The target is a bacterial ABM domain-containing protein.

Target sequence: MYTLVATIKLHPGHRDEFIKASRGDATGSIHHEPGCVRFDLLENPTDTNMFYLIEAYENEAAFDAHLNTPHFFRWRDTVTPWFVEPPQVVFMNSLFPTDPVWRHEKKALVKHIPI

Starting binder sequence: MRGVLVARIELPREVSLEEVFEVLEEILGKPINDNPEKHYKKPAFLINYEKDGKKYVALVQHWPKSWYIQIFVKQ

The two are predicted to dock like this:
């Protein structure tokens, strides 16, 4: 899988709005991007203005497609005024589970996450 | 993809997309099958390069305050 972790630091006072906007991007990615197989939103428990997005895509072209979606544009336009600094992106190697398992488990995400 | 971050570049927001490509070309050479016309009005995109036998990708983001660019070497 084409995997990455994005680290986001916000100015204080935007946590709940960021979570709401980022749920929209995550939901849009899971439901409307065949090439997005995972999109997790995490918060640092000791600094609640720091967030981590764990994202998995079929390949580089699928990640590029994500960057061109309406839900990504909406997220970017909504949340970027709150950023202390530009998001830091680290590309990863997916070592576990295997790619067929990632694809299979996406079906459960689509089924259980409301639009 | 196994990408190692090798550079961060920030440019003024008013810099044109064509100028962004010129800055990157100075560093990485000509992009692989890419040009500014493919990315008009995109807030973020990827550009691939090959230089000195190594492959690179630039993640280019056009933020409200600046262009923010991360360059990774592929391994």
């Amino acid at each position: 899988m084409y995997t990455l972790v994005a680290t986001i630091k916000l100015h204080p006072g935007h946590r709940d709005e960021f979570i709401k906007a980022s749920r929209g991007d995550a939901t849009g990615s899971i439901h409307h991007e065949p090439g997005c197989v995972r999109f997790d939103l995490l918060e640092n428990p000791t600094d609640t203005n720091m967030f981590y997005l764990i994202e998995a895509y079929e390949n580089e072209a699928a990640f590029d497609a994500h960057l061109n979606t309406p839900h990504f544009f909406r997220w970017r336009d909504t949340v970027t005024p709150w950023f202390v600094e530009p998001p830091q992106v680290v590309f990863m190697n997916s070592l576990f589970p295997t790619d067929p398992v990632w694809r299979h488990e996406k079906k459960a995400l689509v089924k259980h996450i409301p639009i | 993809m196994r990408g190692v971050l090798v550079a961060r570049i920030e440019l003024p927001r008013e810099v044109s997309l064509e100028e962004v490509f010129e800055v990157l070309e100075e560093i990485l050479g000509k992009p692989i099958n890419d040009n500014p016309e493919k990315h008009y009005k995109k807030p973020a995109f990827l550009i691939n390069y090959e230089k000195d036998g190594k492959k690179y990708v630039a993640l280019v983001q056009h933020w409200p305050k600046s262009w923010y660019i991360q360059i990774f070497v592929k391994q």

All structures and binding outcomes here are computed predictions, and none has been measured.

The first round changes binder Tyr68 to Ala. This residue, on the fourth strand, rests against target Pro86 and hydrogen bonds to target Gln88. Compared with the starting design, the edit is computed to be flat for binding, so that design remains the parent on which edits are made. Alanine still touches Pro86 but cannot form the hydrogen bond, which suggests that the bond and the ring add little.

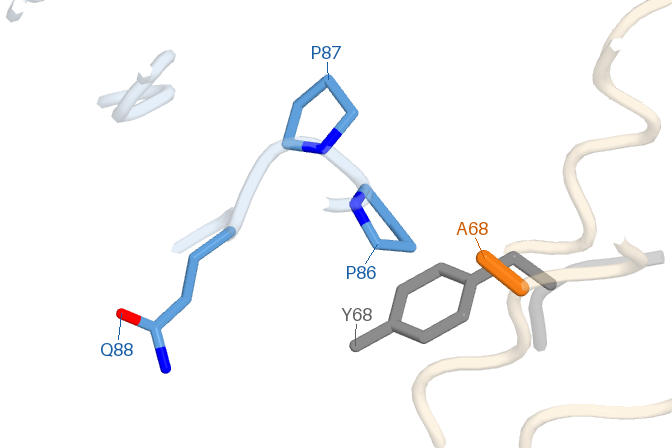
Tyr68 to Ala beside target Pro86, Pro87 and Gln88, with the old side chain gray, the new one orange and target residues blue. In every panel, a dashed line is a polar contact in that particular model; the text follows the consensus of the predictions, so the two can differ.

Round two takes Phe45 to Trp on the binder's second strand, where the phenyl ring only grazes target Asp64 and Leu67. The variant's predicted grip is no tighter or looser than before, and Phe45 stays. Tryptophan finds no lasting contact, while binder Lys42 shifts from target Asn68 to Phe73. The larger ring apparently has nothing to fill.

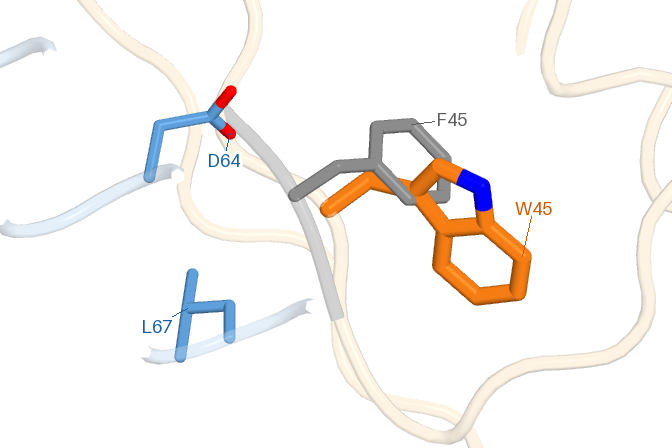
Phe45 to Trp, with target Asp64 and Leu67.

Round three changes Glu50 to Gln, at a position on the same strand with no regular target contact. Predicted affinity is maintained relative to the parent, which is kept. Glutamine also stays clear of the target, so removing this charge probably goes unfelt at the interface.

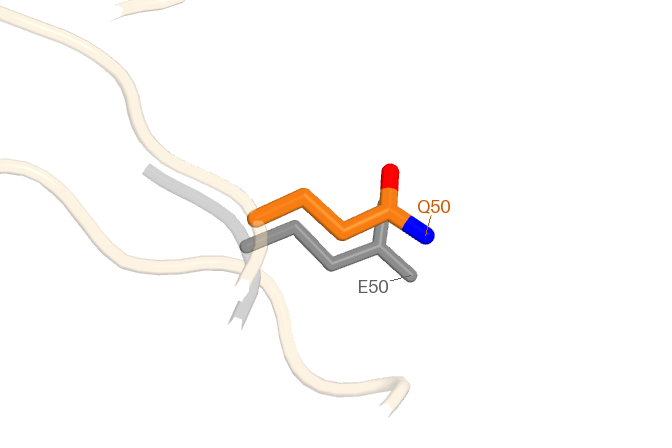
Glu50 to Gln, with no target residue near enough to draw.

In round four the edit is Leu46 to Phe. This second-strand leucine lies against Glu60 and Phe63 on a target helix. For the phenylalanine variant, modelled binding is lower, and leucine is retained. No reliable bound arrangement emerges, so the new contacts are unknown, but a rigid aromatic ring may be too bulky for the space.

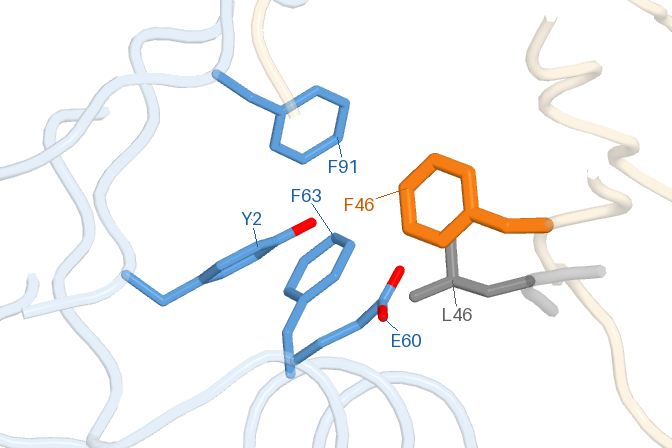
Leu46 to Phe, with target Tyr2, Glu60, Phe63 and Phe91.

Round five changes Pro64 to Thr in the binder loop after the third strand, where proline leans on target Thr80. Against the parent, the computed effect is strongly positive for binding, and the variant becomes the new parent.

Threonine itself only brushes target Thr80 and Pro81, but its neighbours rearrange. Binder Gln61 gains a hydrogen bond to the backbone of target Pro87, and binder Trp63 leaves Pro87 and picks up Val84 and Glu85. Binder His62 loses its backbone hydrogen bond to target Arg76, and binder Lys42 stops packing against target Asn68. Proline restricts the backbone, so its removal plausibly lets this segment settle better along the target's loop.

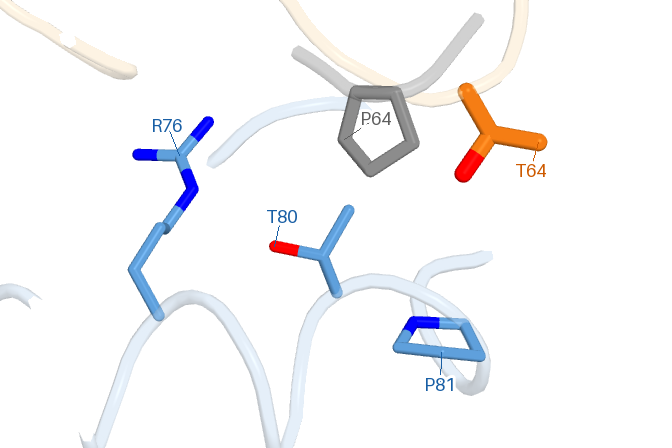
Pro64 to Thr, with target Arg76, Thr80 and Pro81.

Round six tries Leu46 to Val, again at the binder residue that meets target Glu60 and Phe63. The predicted grip is far looser than the parent's, and the edit is dropped. The complex cannot be modelled with confidence. Valine is one carbon smaller and may fail to reach the helix.

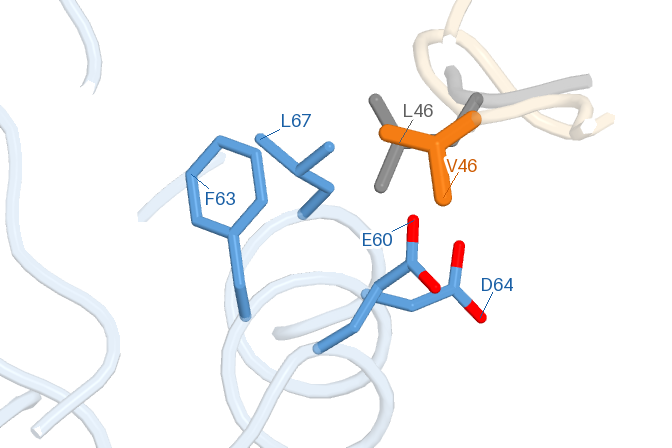
Leu46 to Val, with target Glu60, Phe63, Asp64 and Leu67.

Round seven changes Trp63 to Ile on the binder's third strand. The indole ring spreads across target Phe83, Val84, Glu85 and Pro86. Computed affinity decreases sharply from that of the parent, so tryptophan stays. Isoleucine holds only Pro86. New contacts from binder Pro43, Gln61 and Gln70 to target Phe72, Pro87 and Val89, respectively, do not compensate. The likely lesson is that this loop needs a broad, flat partner, which a compact aliphatic group cannot supply.

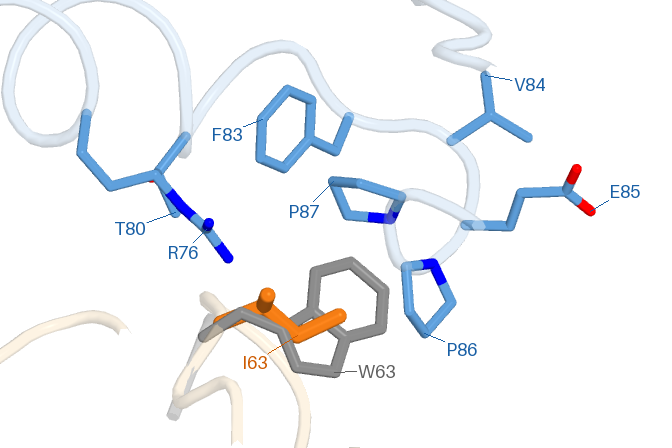
Trp63 to Ile, with target Arg76, Thr80 and the stretch from Phe83 to Pro87.

Round eight takes binder Leu46 to Ala, cutting back to a methyl group the side chain that touches target Glu60 and Phe63. Predicted binding is much lower, and the parent stands. Once more there is no trustworthy model of the complex. Taken with valine and phenylalanine, the result suggests that the site needs enough hydrocarbon to fill it but has limited room.

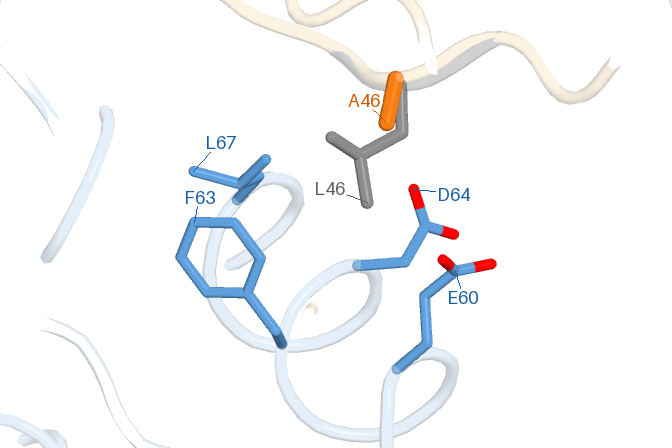
Leu46 to Ala, overlaid on the parent's pose, with target Glu60, Phe63, Asp64 and Leu67.

Round nine changes Val57 to Leu on the binder's third strand, where valine makes only glancing contact with target Glu60. Relative to the parent, the edit is computed to be positive for binding, and it is carried forward. Leucine reaches target Phe91, while binder Leu46 trades target Glu60 for Asp64 and Leu67. The longer side chain probably helps by covering more of an aromatic surface, and the reseating of Leu46 may contribute.

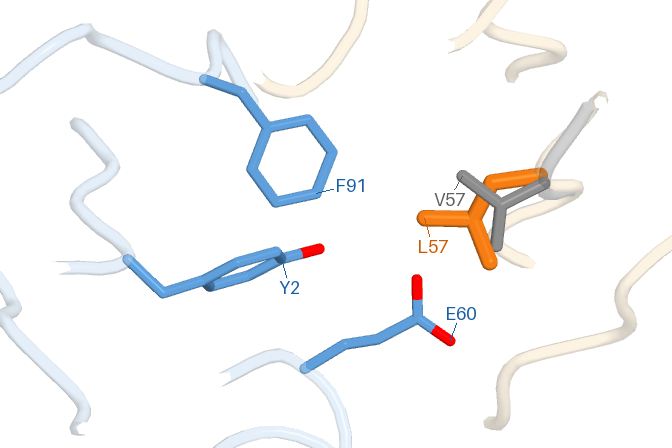
Val57 to Leu, with target Tyr2, Glu60 and Phe91.

In round ten the edit is Gln70 to Arg. From the binder's fourth strand, the glutamine hydrogen bonds to the backbone of target Val89. The variant's modelled grip is much looser than before, so Gln70 is kept.

Arginine bonds instead to the backbone of target Pro87. Binder Gln61 loses its hydrogen bonds to that backbone and to target Arg76, and binder Lys42 merely packs against target Asn68 where it had hydrogen bonded. Binder His62 regains its bond to Arg76, and binder Ala44 touches target Leu67. The long, charged side chain seems to take over a neighbour's partner and unsettle the polar network.

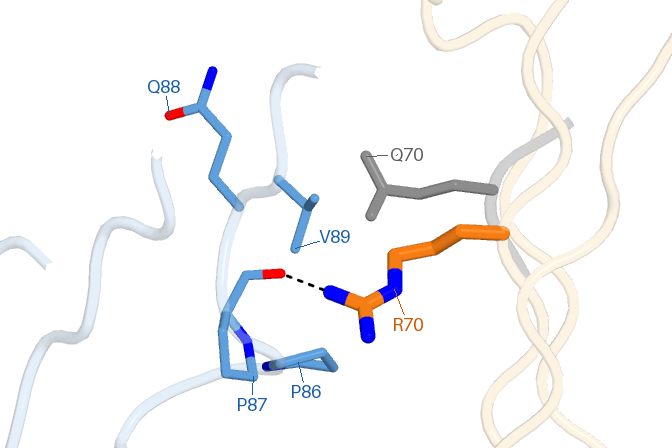
Gln70 to Arg, with target Pro86, Pro87, Gln88 and Val89.

Round eleven changes Lys42 to Glu, reversing the charge of the binder loop residue that hydrogen bonds to target Asn68. Predicted affinity decreases steeply against the parent, and the edit is discarded. Glutamate hardly reaches Asn68. Binder Gln61 loses its bond to target Arg76 and binder Trp63 slips off target Val84, although binder Arg8 and His62 gain bonds to target Gln88 and Arg76. Glutamate is shorter than lysine and cannot donate a hydrogen bond, and its charge may be unwelcome on a helix bearing Glu60 and Asp64.

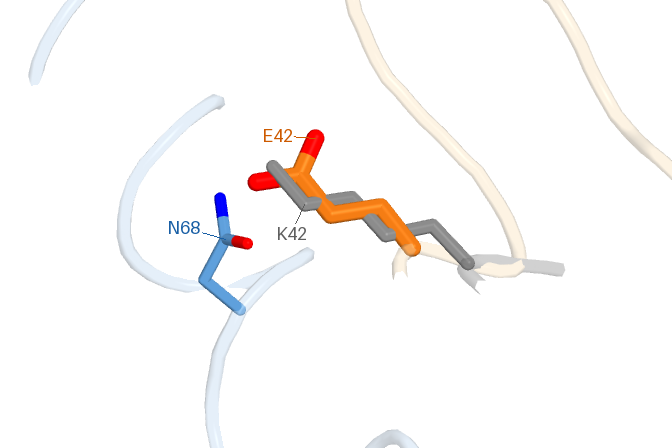
Lys42 to Glu, with target Asn68.

Round twelve tries Leu46 to Ile. In the current parent this leucine contacts target Phe63, Asp64 and Leu67. For the isoleucine variant, computed binding is steady, and leucine remains. Isoleucine keeps Phe63 and Asp64 but exchanges Leu67 for Glu60, which binder Leu57 now also touches. Since isoleucine and valine both branch near the backbone, size probably matters more here than branching.

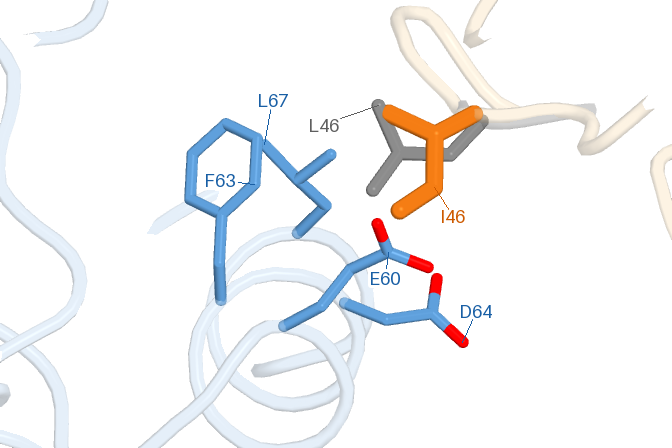
Leu46 to Ile, with target Glu60, Phe63, Asp64 and Leu67.

Round thirteen changes Gly3 to Ile on the binder's first strand, where glycine just skims target Phe91. The predicted effect relative to the parent is positive for binding, and this variant becomes the parent. Isoleucine packs against both Tyr2 and Phe91 of the target. It likely fills an empty space beside the two rings, and it also suits a strand better than flexible glycine does.

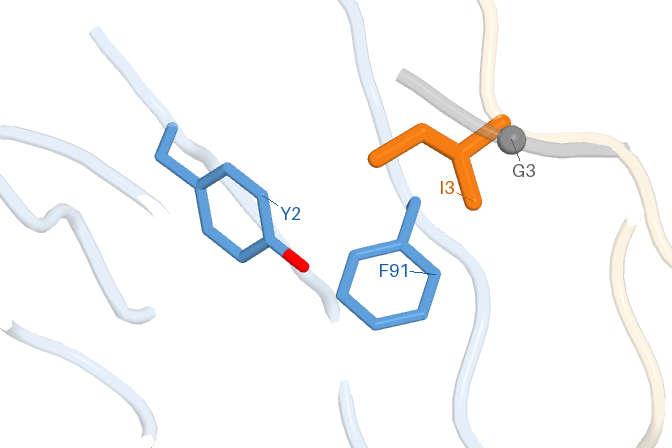
Gly3 to Ile, with target Tyr2 and Phe91.

Round fourteen takes binder Tyr68 to Phe. The tyrosine now lies against target Pro86 and Gln88 and hydrogen bonds to the latter. The modelled grip is no tighter or looser than the parent's, and tyrosine stays. Phenylalanine keeps the packing without the hydrogen bond, and binder Gln70 adds a contact with target Val89. As with alanine earlier, the bond appears dispensable.

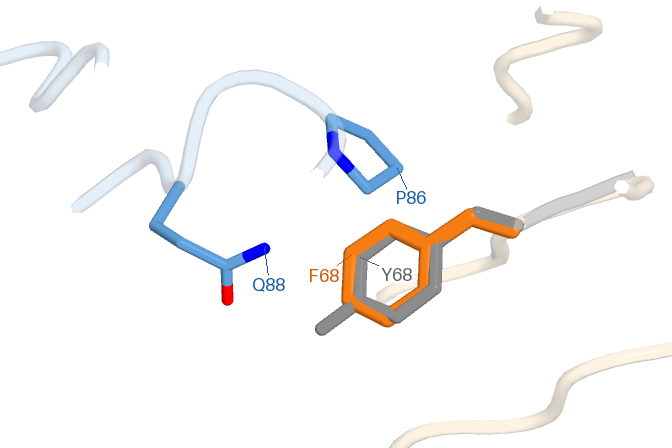
Tyr68 to Phe, with target Pro86 and Gln88.

Round fifteen changes Leu5 to Glu on the binder's first strand, where leucine has no persistent contact with the target. Computed affinity is maintained, and the parent is unchanged. Glutamate only grazes target Val89, and binder Arg8 gains a hydrogen bond to target Gln88. The new charge is probably tolerated because it sits at the margin of the interface.

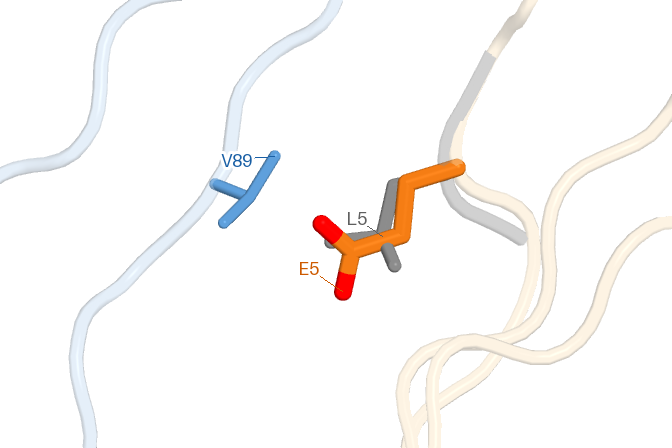
Leu5 to Glu, with target Val89.

Round sixteen revisits Leu46 to Ile, now with Ile3 in the binder and the leucine still against target Phe63, Asp64 and Leu67. Predicted binding is again steady, so leucine is kept. Isoleucine makes the same exchange of Leu67 for Glu60, supporting the view that the two isomers fill this site about equally well.

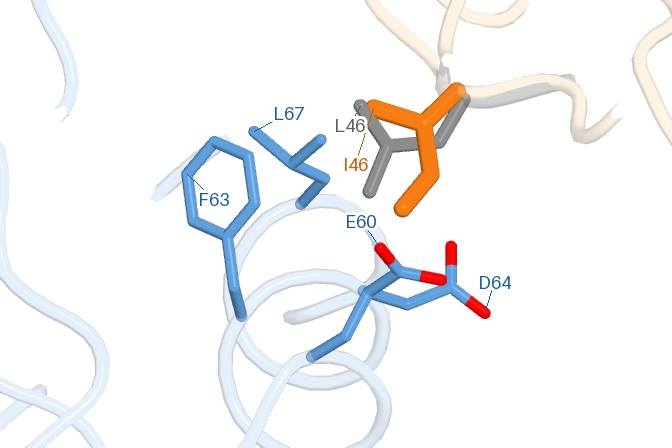
Leu46 to Ile in the Ile3 parent, with target Glu60, Phe63, Asp64 and Leu67.

The best design carries Pro64 to Thr, Val57 to Leu and Gly3 to Ile. Its interface is modelled with confidence, and it is predicted to bind far better than the starting design.

Final binder sequence: MRIVLVARIELPREVSLEEVFEVLEEILGKPINDNPEKHYKKPAFLINYEKDGKKYLALVQHWTKSWYIQIFVKQ

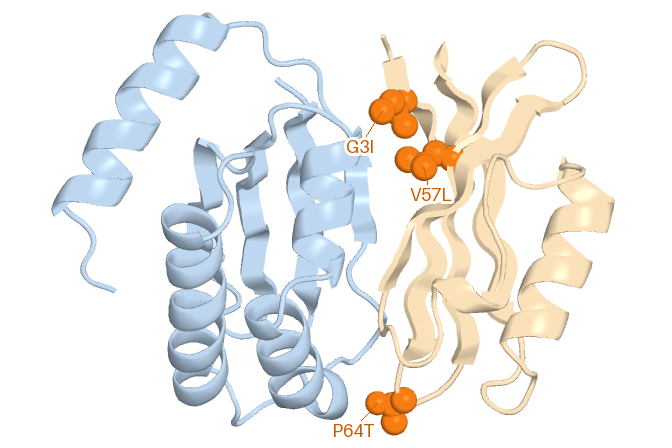
The final complex, with the target pale blue, the binder pale orange and the side chains that differ from the start as orange spheres.

For this target, the predictions favor well-fitted nonpolar side chains at three sites. Binder position 46 needs leucine or isoleucine against the helix around target Phe63. Position 63 favors tryptophan's broad ring across target Phe83 to Pro86, with threonine preferred to proline at the adjacent position 64. Leucine at 57 and isoleucine at 3 cover target Phe91, with Ile3 also reaching Tyr2.

Among polar contacts, the predictions favor keeping binder Lys42 on target Asn68 and binder Gln70 on the backbone of target Val89. Binder Gln61 bonds to target Arg76 and Pro87, and binder Asn48 and Lys74 pair with target Glu60, though none of these three was edited. Binder positions 5, 45, 50 and 68 tolerate the changes tried. The predictions argue against a smaller or aromatic residue at 46, a compact one at 63, an acid at 42 and arginine at 70.